# Designing a minibinder for translation machinery-associated protein 22

The target is translation machinery-associated protein 22 from Magnoliopsida, or possibly one domain of it.

Target sequence: MHVARQEVVIEKVVRNKRKSITIIKGMELFGIKLSDASKKLGKKFATGASVVKGPTEKEQIDVQGDIAYDIVEFITETWPDVPETAIYFIEDGRKVPAA

Starting binder: SEEDLIDYENPDREDLKRAERALENELKGELKLQDAYIAQIDELDRRLGKDEDSPEGKRIEREYLRLEAKYERRFRRLYRRMDRIDRILNQ

The predicted pose of the binder on its target:
Amino acid sequence: MHVARQEVVIEKVVRNKRKSITIIKGMELFGIKLSDASKKLGKKFATGASVVKGPTEKEQIDVQGDIAYDIVEFITETWPDVPETAIYFIEDGRKVPAA
Amino acid sequence: SEEDLIDYENPDREDLKRAERALENELKGELKLQDAYIAQIDELDRRLGKDEDSPEGKRIEREYLRLEAKYERRFRRLYRRMDRIDRILNQ
């Protein structure tokens, strides 16, 4: 039996000069319904957010815009079961603790 | 629209779920339209090059800001409509 490591990984992806997407993976590992989380994120940041399938066919949340550093406090306040110590960013291709 | 078919005094859960799915699809469509408009603005930027302080460069930036505000309002309206349905489903 595999036990997936419970973490939330946040990655900013720049598409062009004015378009960035903030990708959020792993919220489902904390029992969070991704459709609900996507709506809360889109509402909070006044932007489009949706659940999509990533390259591995696992679902992720794509949030339009560069909100990576604004999002950690919102996640920990909205979903207390996600501690800040479980949140990571991707920087230069590597996981980096948010805390 | 699927929302227009809802009897809010006696809501059917399958009708509510269908309307929410339709709103989610509408959101995805708005995202694609926004992407297309941003791509057009990016093309104007590429043709302009480095002259961001010119009248043309400032016009491009104003167009981007107008687009951003437009879609902010569109997303807020969509999320309010979804929120209405979610509140009923979660009663």
């Amino acid at each position: 039996m595999h036990v997936a490591r419970q973490e939330v990984v946040i990655e900013k992806v720049v598409r062009n000069k004015r378009k960035s997407i903030t990708i959020i993976k792993g919220m489902e590992l904390f029992g969070i319904k991704l459709s609900d989380a996507s709506k809360k994120l889109g509402k909070k940041f006044a932007t489009g957010a949706s659940v999509v399938k990533g390259p591995t066919e696992k679902e992720q949340i794509d949030v339009q815009g560069d909100i990576a550093y604004d999002i950690v406090e919102f996640i920990t306040e909205t979903w207390p079961d996600v501690p800040e110590t479980a949140i990571y960013f991707i920087e230069d291709g590597r996981k980096v603790p948010a805390a | 629209s699927e929302e227009d078919l809802i009897d809010y005094e006696n809501p059917d859960r399958e009708d509510l779920k269908r309307a929410e799915r339709a709103l989610e699809n509408e959101l995805k469509g708005e995202l694609k339209l926004q992407d297309a408009y941003i791509a057009q603005i990016d093309e104007l930027d590429r043709r302009l090059g480095k002259d961001e302080d010119s009248p043309e460069g400032k016009r491009i930036e104003r167009e981007y800001l107008r687009l951003e505000a437009k879609y902010e309002r569109r997303f807020r309206r969509l999320y309010r409509r979804m929120d209405r349905i979610d509140r009923i489903l979660n009663q």

All structures and effects described here are computed predictions, unverified by experiment.

1. Should I expect the binder replacements L31T and D83M to boost binding? No, expect a decline from the starting design, which remains the parent, the best design so far. In helix 1, L31 rests against the target's G48 and Q64, whereas the smaller, polar threonine reaches only Q64. In helix 2, M83 still touches the target's K43 but cannot form aspartate's salt bridge. Either loss could be responsible.

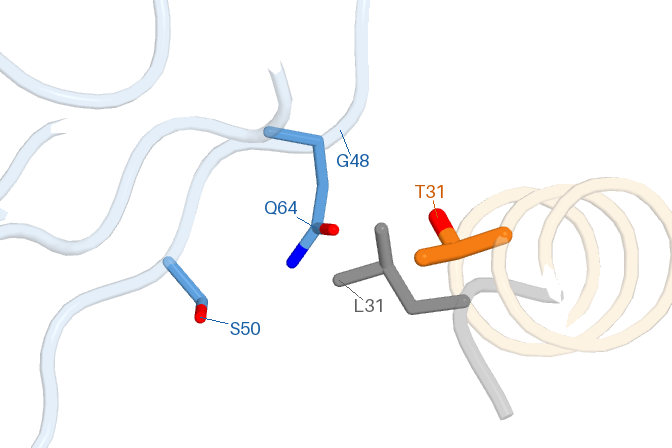
L31T beside the target's G48, S50 and Q64, with the old side chain gray, the new one orange and target residues blue. Here and below, any dashes link polar atoms that lie close in one sampled model; the discussion ignores those that don't recur across predictions.

2. Can you tell me whether Y79W with D83Y affects binding? It seems to: predicted binding weakens sharply, and the parent stays. Y79, in helix 2, lies against the target's K39, G42 and K43 and hydrogen-bonds to the backbone of T47 and A49. The mutant cannot be placed reliably, so its contacts are unknown. Tryptophan may fit that site poorly, and tyrosine at 83 removes the charge that paired with K43.

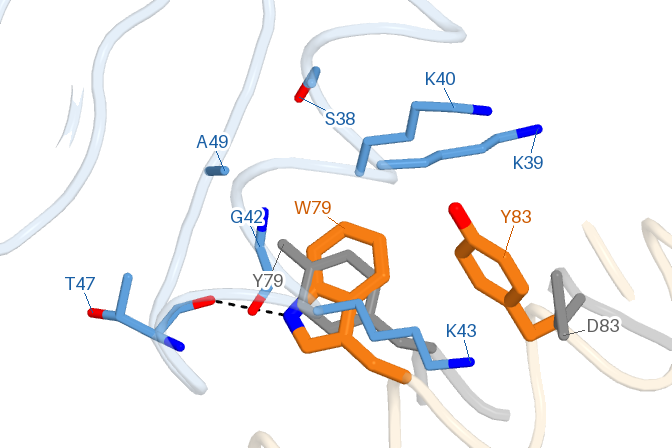
Y79W and D83Y near the target's K39, G42, K43, T47 and A49.

3. Where does the L31F, D42L mutant stand relative to the parent? Far behind in predicted binding, so it is dropped. No dependable binding pose emerges. A rigid ring may crowd the target's G48 and Q64, while leucine cannot make the hydrogen bond from D42, in helix 1, to the target's N16.

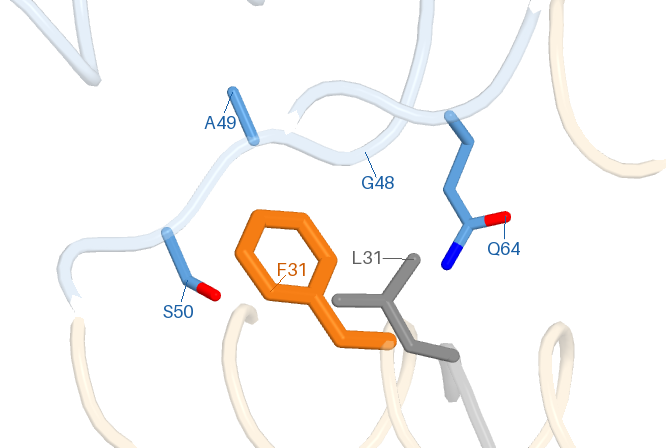
L31F with the target's G48, A49, S50 and Q64.

4. Should I expect L31M alone to boost binding? Yes, a boost is likely, and this mutant becomes the parent. Methionine keeps leucine's contacts with the target's G48 and Q64 and extends to A49 and S50. Its flexible, nonpolar chain probably settles well along this strand, even though the binder's Y79 slips off the target's K39.

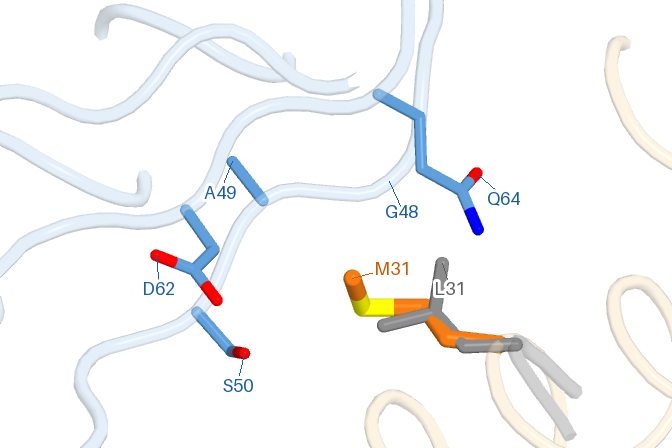
L31M with the target's G48, A49, S50, D62 and Q64.

5. Does E72D with Y79M affect binding? It seems to: predicted binding falls steeply, and the parent is kept. In helix 2, E72 leans on the target's A46, and aspartate has less reach. Methionine at 79 lacks both the ring and the hydroxyl that bonds to the target's backbone. That looks the larger sacrifice, but the mutant's position is too uncertain to confirm it.

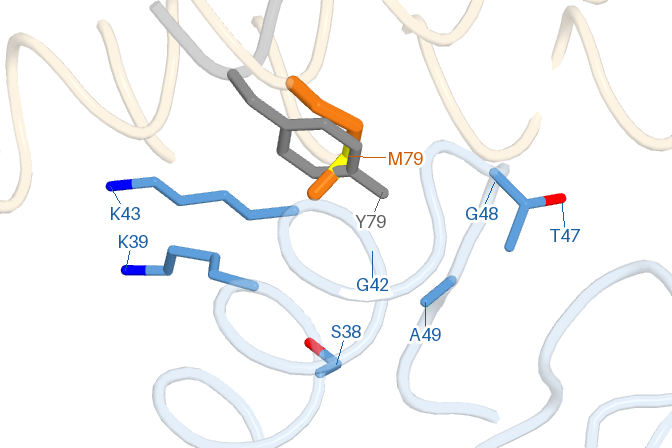
Y79M among the target's K39, G42, K43, T47 and A49.

6. Would you tell me where M31L with D86E stands against the parent? Behind it, by prediction, so the parent holds. Restoring leucine gives up the target's A49 and S50. In helix 2, E86 preserves the salt bridge to the target's K39 but comes close to its negatively charged D36. A new bridge from the binder's E24 to K39 apparently does not compensate.

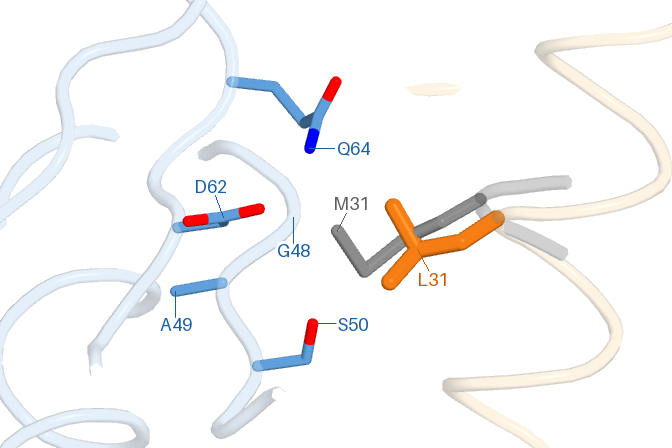
M31L beside the target's G48, A49, S50 and Q64.

7. Should I expect F75L to boost binding? No, expect little change, and the parent keeps F75. This helix 2 ring covers the target's T47 and G48, while leucine touches only T47. The binder's Y64 also loses a hydrogen bond to the backbone of the target's R18, but its Y71 gains packing and a hydrogen bond with the target's Q64. These shifts may cancel.

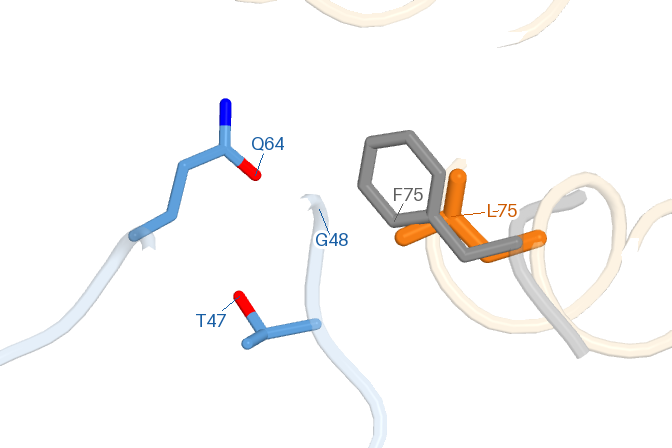
F75L with the target's T47, G48 and Q64.

8. Can you tell me whether D35N with E52K affects binding? It seems to: modelled binding weakens, and neither replacement is kept. Asparagine in helix 1 still touches the target's K19 but loses the salt bridge. In the binder's loop, K52 puts a positive charge near the target's K17, where glutamate paired with it. Y64 loses its backbone hydrogen bond too. This basic patch of the target probably prefers acidic partners.

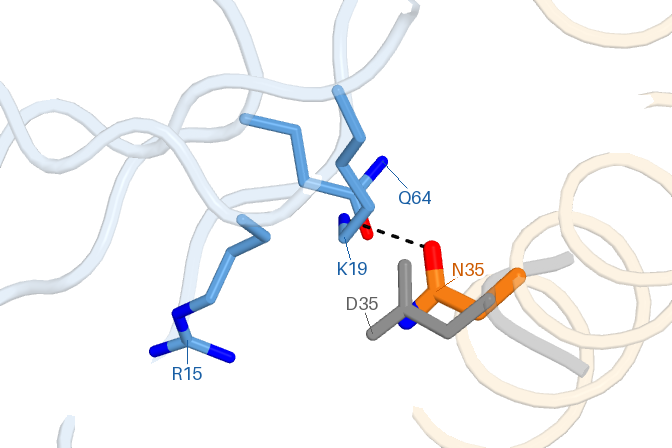
D35N near the target's R15, K19 and Q64.

9. Where does L27V with Y64F stand relative to the parent? Ahead in predicted binding, making it the new parent. In helix 1, L27 grazes the target's A49, and valine grazes both G48 and A49. In helix 2, F64 stays against the target's R18 without tyrosine's hydrogen bond. The backbone of the binder's M31 gains a hydrogen bond to the target's Q64. The helix may sit more snugly, though neither replacement can be credited alone.

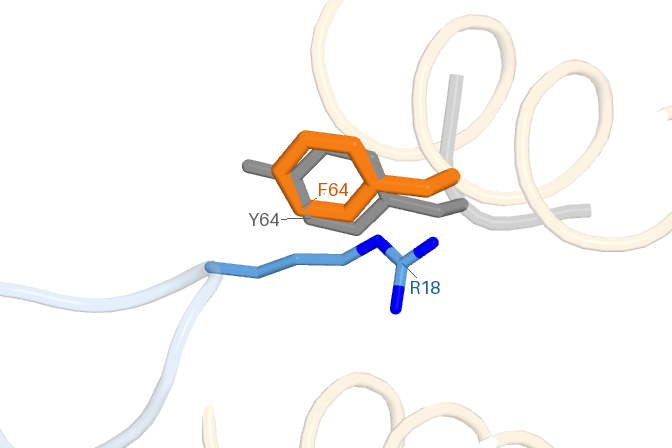
Y64F beside the target's R18.

10. Should I expect M31L with Y79F to boost binding? No, expect a decline, leaving the parent in place. Leucine gives up the target's A49 and S50 and the backbone bond to Q64. F79 lies against the target's K39, G42, K43 and A49 but has no hydroxyl for the backbone of T47 and A49. The binder's D35 also lets go of Q64, and its E72 of A46. Since leucine already trailed methionine, the hydroxyl's own value is uncertain.

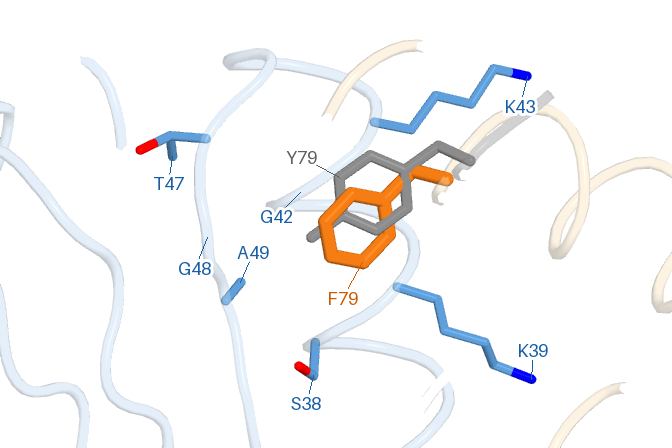
Y79F among the target's K39, G42, K43, T47 and A49.

11. Does D45I with F75R affect binding? It seems to: the prediction is much weaker binding, and the parent stands. D45, in helix 1, forms salt bridges with the target's K17 and R18, which isoleucine cannot do. Arginine brings charge to the spot over the target's T47 and G48, where nonpolar phenylalanine and leucine both served. With no trustworthy pose, these explanations remain inferences.

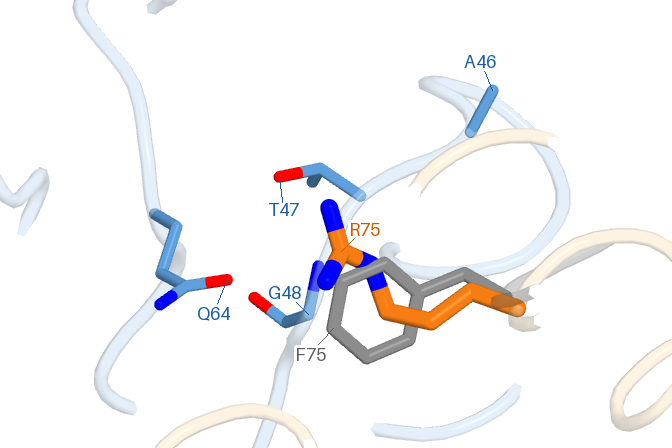
F75R near the target's A46, T47, G48 and Q64.

12. Would you tell me where I38S with E72D stands? Behind the parent in predicted binding, so it is set aside. In helix 1, serine trades isoleucine's packing on the target's K19 for a hydrogen bond to N16, and the binder's I41 comes away from the target's R18. The shorter D72 only brushes the target's A46. The new bond probably fails to repay the lost packing.

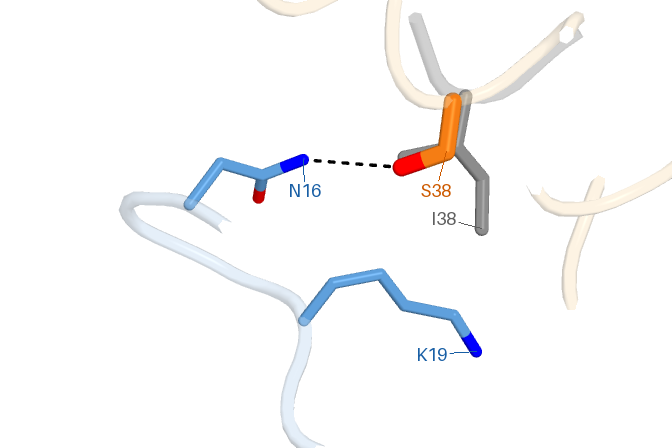
I38S with the target's N16 and K19.

13. Should I expect I38V with F64W to boost binding? No, expect about the same, and the parent is unchanged. Valine still rests on the target's K19 and tryptophan on its R18, although the binder's D35 stops packing against K19. Both replacements keep nonpolar surface against long basic side chains, which may matter more here than exact size.

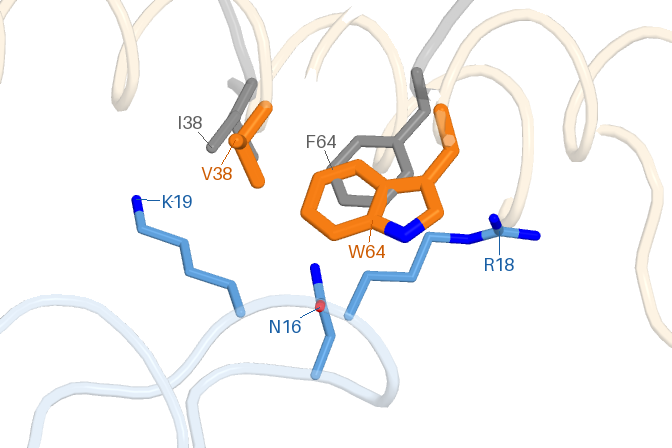
I38V and F64W with the target's N16, R18 and K19.

14. Can you tell me whether V27F affects binding? It seems to: predicted binding weakens greatly, so V27 stays. Phenylalanine presses on the target's G48, which valine only skims. However, the binder's K28 loses the target's S50, and its M31 loses A49 and S50. The ring probably acts as a wedge, making its own contact at its neighbors' expense.

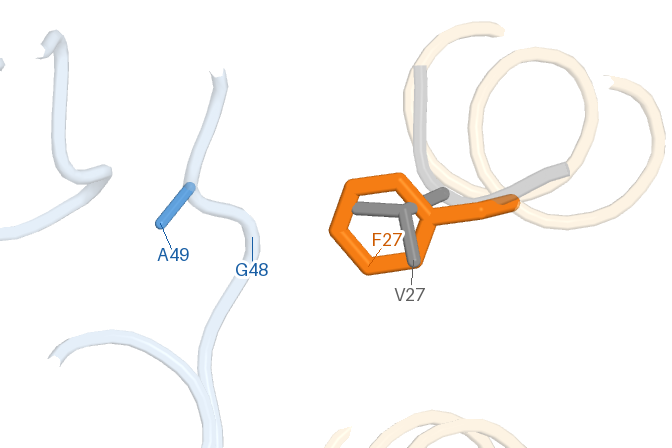
V27F beside the target's G48 and A49.

15. Where does D35P with E72M stand relative to the parent? Far behind, as modelled, and it is discarded. D35 packs and pairs with the target's K19 and hydrogen-bonds to its Q64. Proline removes that charge and may distort helix 1. The complex is too uncertain to show whether M72 keeps glutamate's contact with the target's A46.

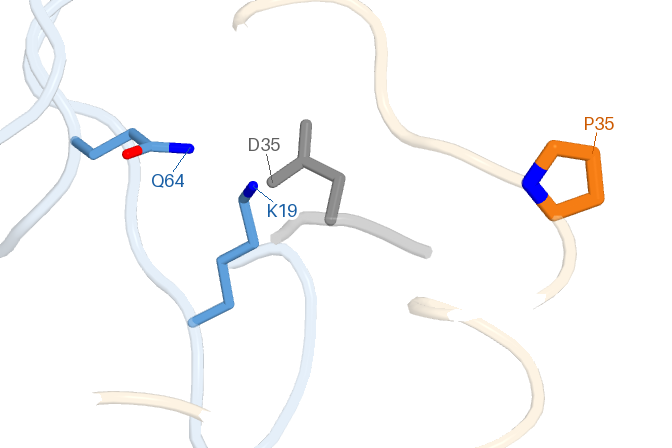
D35P, laid onto the parent's pose, with the target's K19 and Q64.

16. Should I expect M31L with D86P to boost binding? No, expect a large decline, and the parent remains. Leucine again retreats to the target's G48 and Q64, and hydrogen bonds from binder positions 31 and 35 to Q64 disappear. P86 makes no lasting contact where aspartate paired with the target's K39. The other M31L mutants suffer less, suggesting that proline adds a cost, perhaps also by disturbing helix 2.

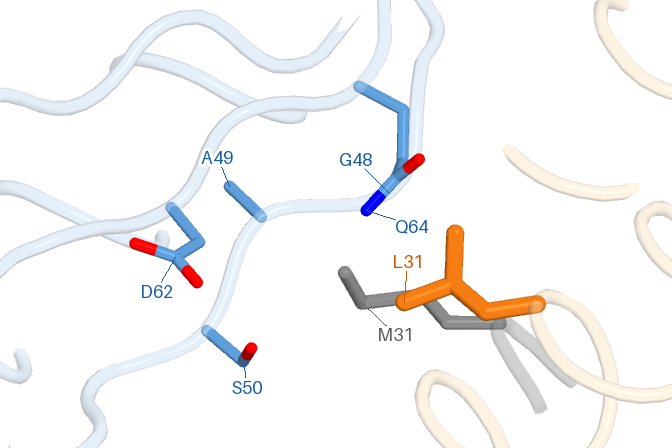
M31L near the target's G48, A49, S50, D62 and Q64.

17. Does M31Q affect binding? It seems to: computed binding weakens, so methionine stays. Glutamine touches the target's G48 and hydrogen-bonds to that residue's backbone and to S50, but gives up packing on A49, S50 and Q64, along with the backbone bond to Q64. The two side chains are similar in length, so the site appears to value nonpolar contact over these new bonds.

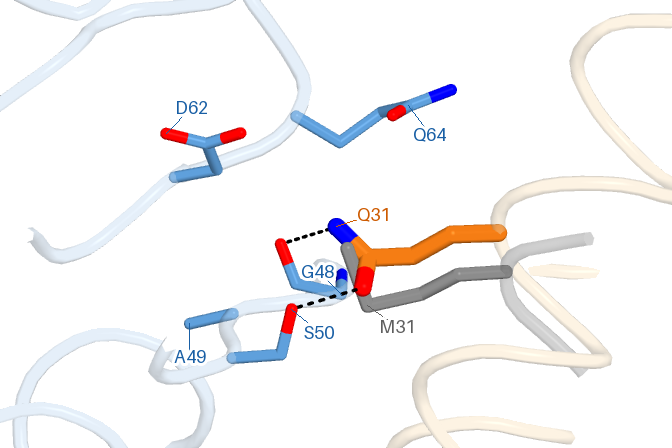
M31Q with the target's G48, A49, S50 and Q64.

18. Would you tell me where M31I with D42N stands? Ahead in predicted binding, and it becomes the parent. Isoleucine touches only the target's G48 and Q64, as leucine does, while N42 keeps a hydrogen bond to the target's N16 and adds one to R18. The binder's E20 and V27 gain packing on the target's K39 and G48 respectively, but its D35 loses packing on K19 and the bond to Q64. These mixed changes do not clearly explain the gain or assign it to either replacement.

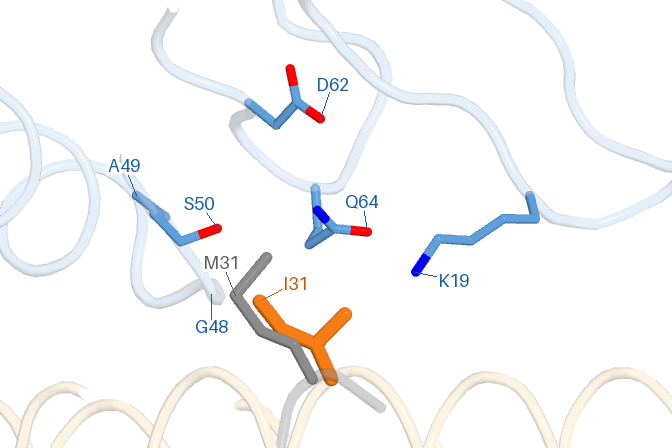
M31I with the target's K19, G48, A49, S50 and Q64.

19. Should I expect D45Y with E61K to boost binding? No, expect a decline, so neither is kept. Y45 lies against the target's R18 but forfeits the salt bridges to K17 and R18. In helix 2, K61 loses glutamate's bridge to R18 and finds no stable partner. The binder's V27 and I41 lose packing, and its R87 nears the like-charged target K43. New contacts from the binder's I38 and N42 seem too little to offset the lost charge pairs.

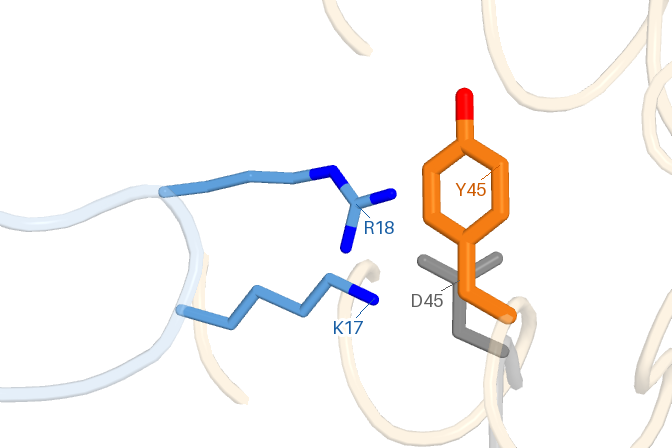
D45Y beside the target's K17 and R18.

The best design overall is mutant 18, carrying L27V, L31I, D42N and Y64F. Its interface is modelled with confidence, and it is predicted to bind far better than the starting design.

Final binder: SEEDLIDYENPDREDLKRAERALENEVKGEIKLQDAYIAQINELDRRLGKDEDSPEGKRIEREFLRLEAKYERRFRRLYRRMDRIDRILNQ

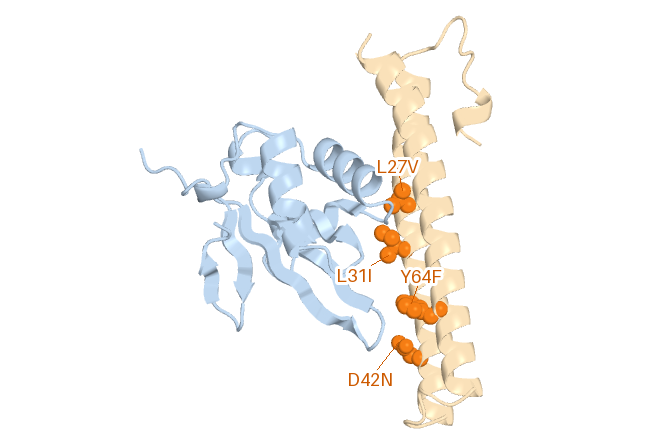
The final complex, with the target pale blue, the binder pale orange and side chains that differ from the start as orange spheres.

The predictions favor acidic binder residues facing the target's basic patches: D35, D45, E52 and E61 opposite K17, R18 and K19, and E20, D83 and D86 opposite K39 and K43. Around the first patch, they also favor a nonpolar residue at binder position 38, an aromatic ring at 64 and a hydrogen-bonding side chain such as asparagine at 42.

Near the target's G48, they favor a compact valine at 27, methionine or isoleucine at 31 (the latter tried only with N42), and phenylalanine or leucine at 75. Y79 is worth keeping for its packing and its bonds to the target's backbone. They disfavor bulky rings at 27 and probably 31, polar side chains at 31, prolines in the helices, and the loss or reversal of paired charges, though much of this evidence comes from double replacements.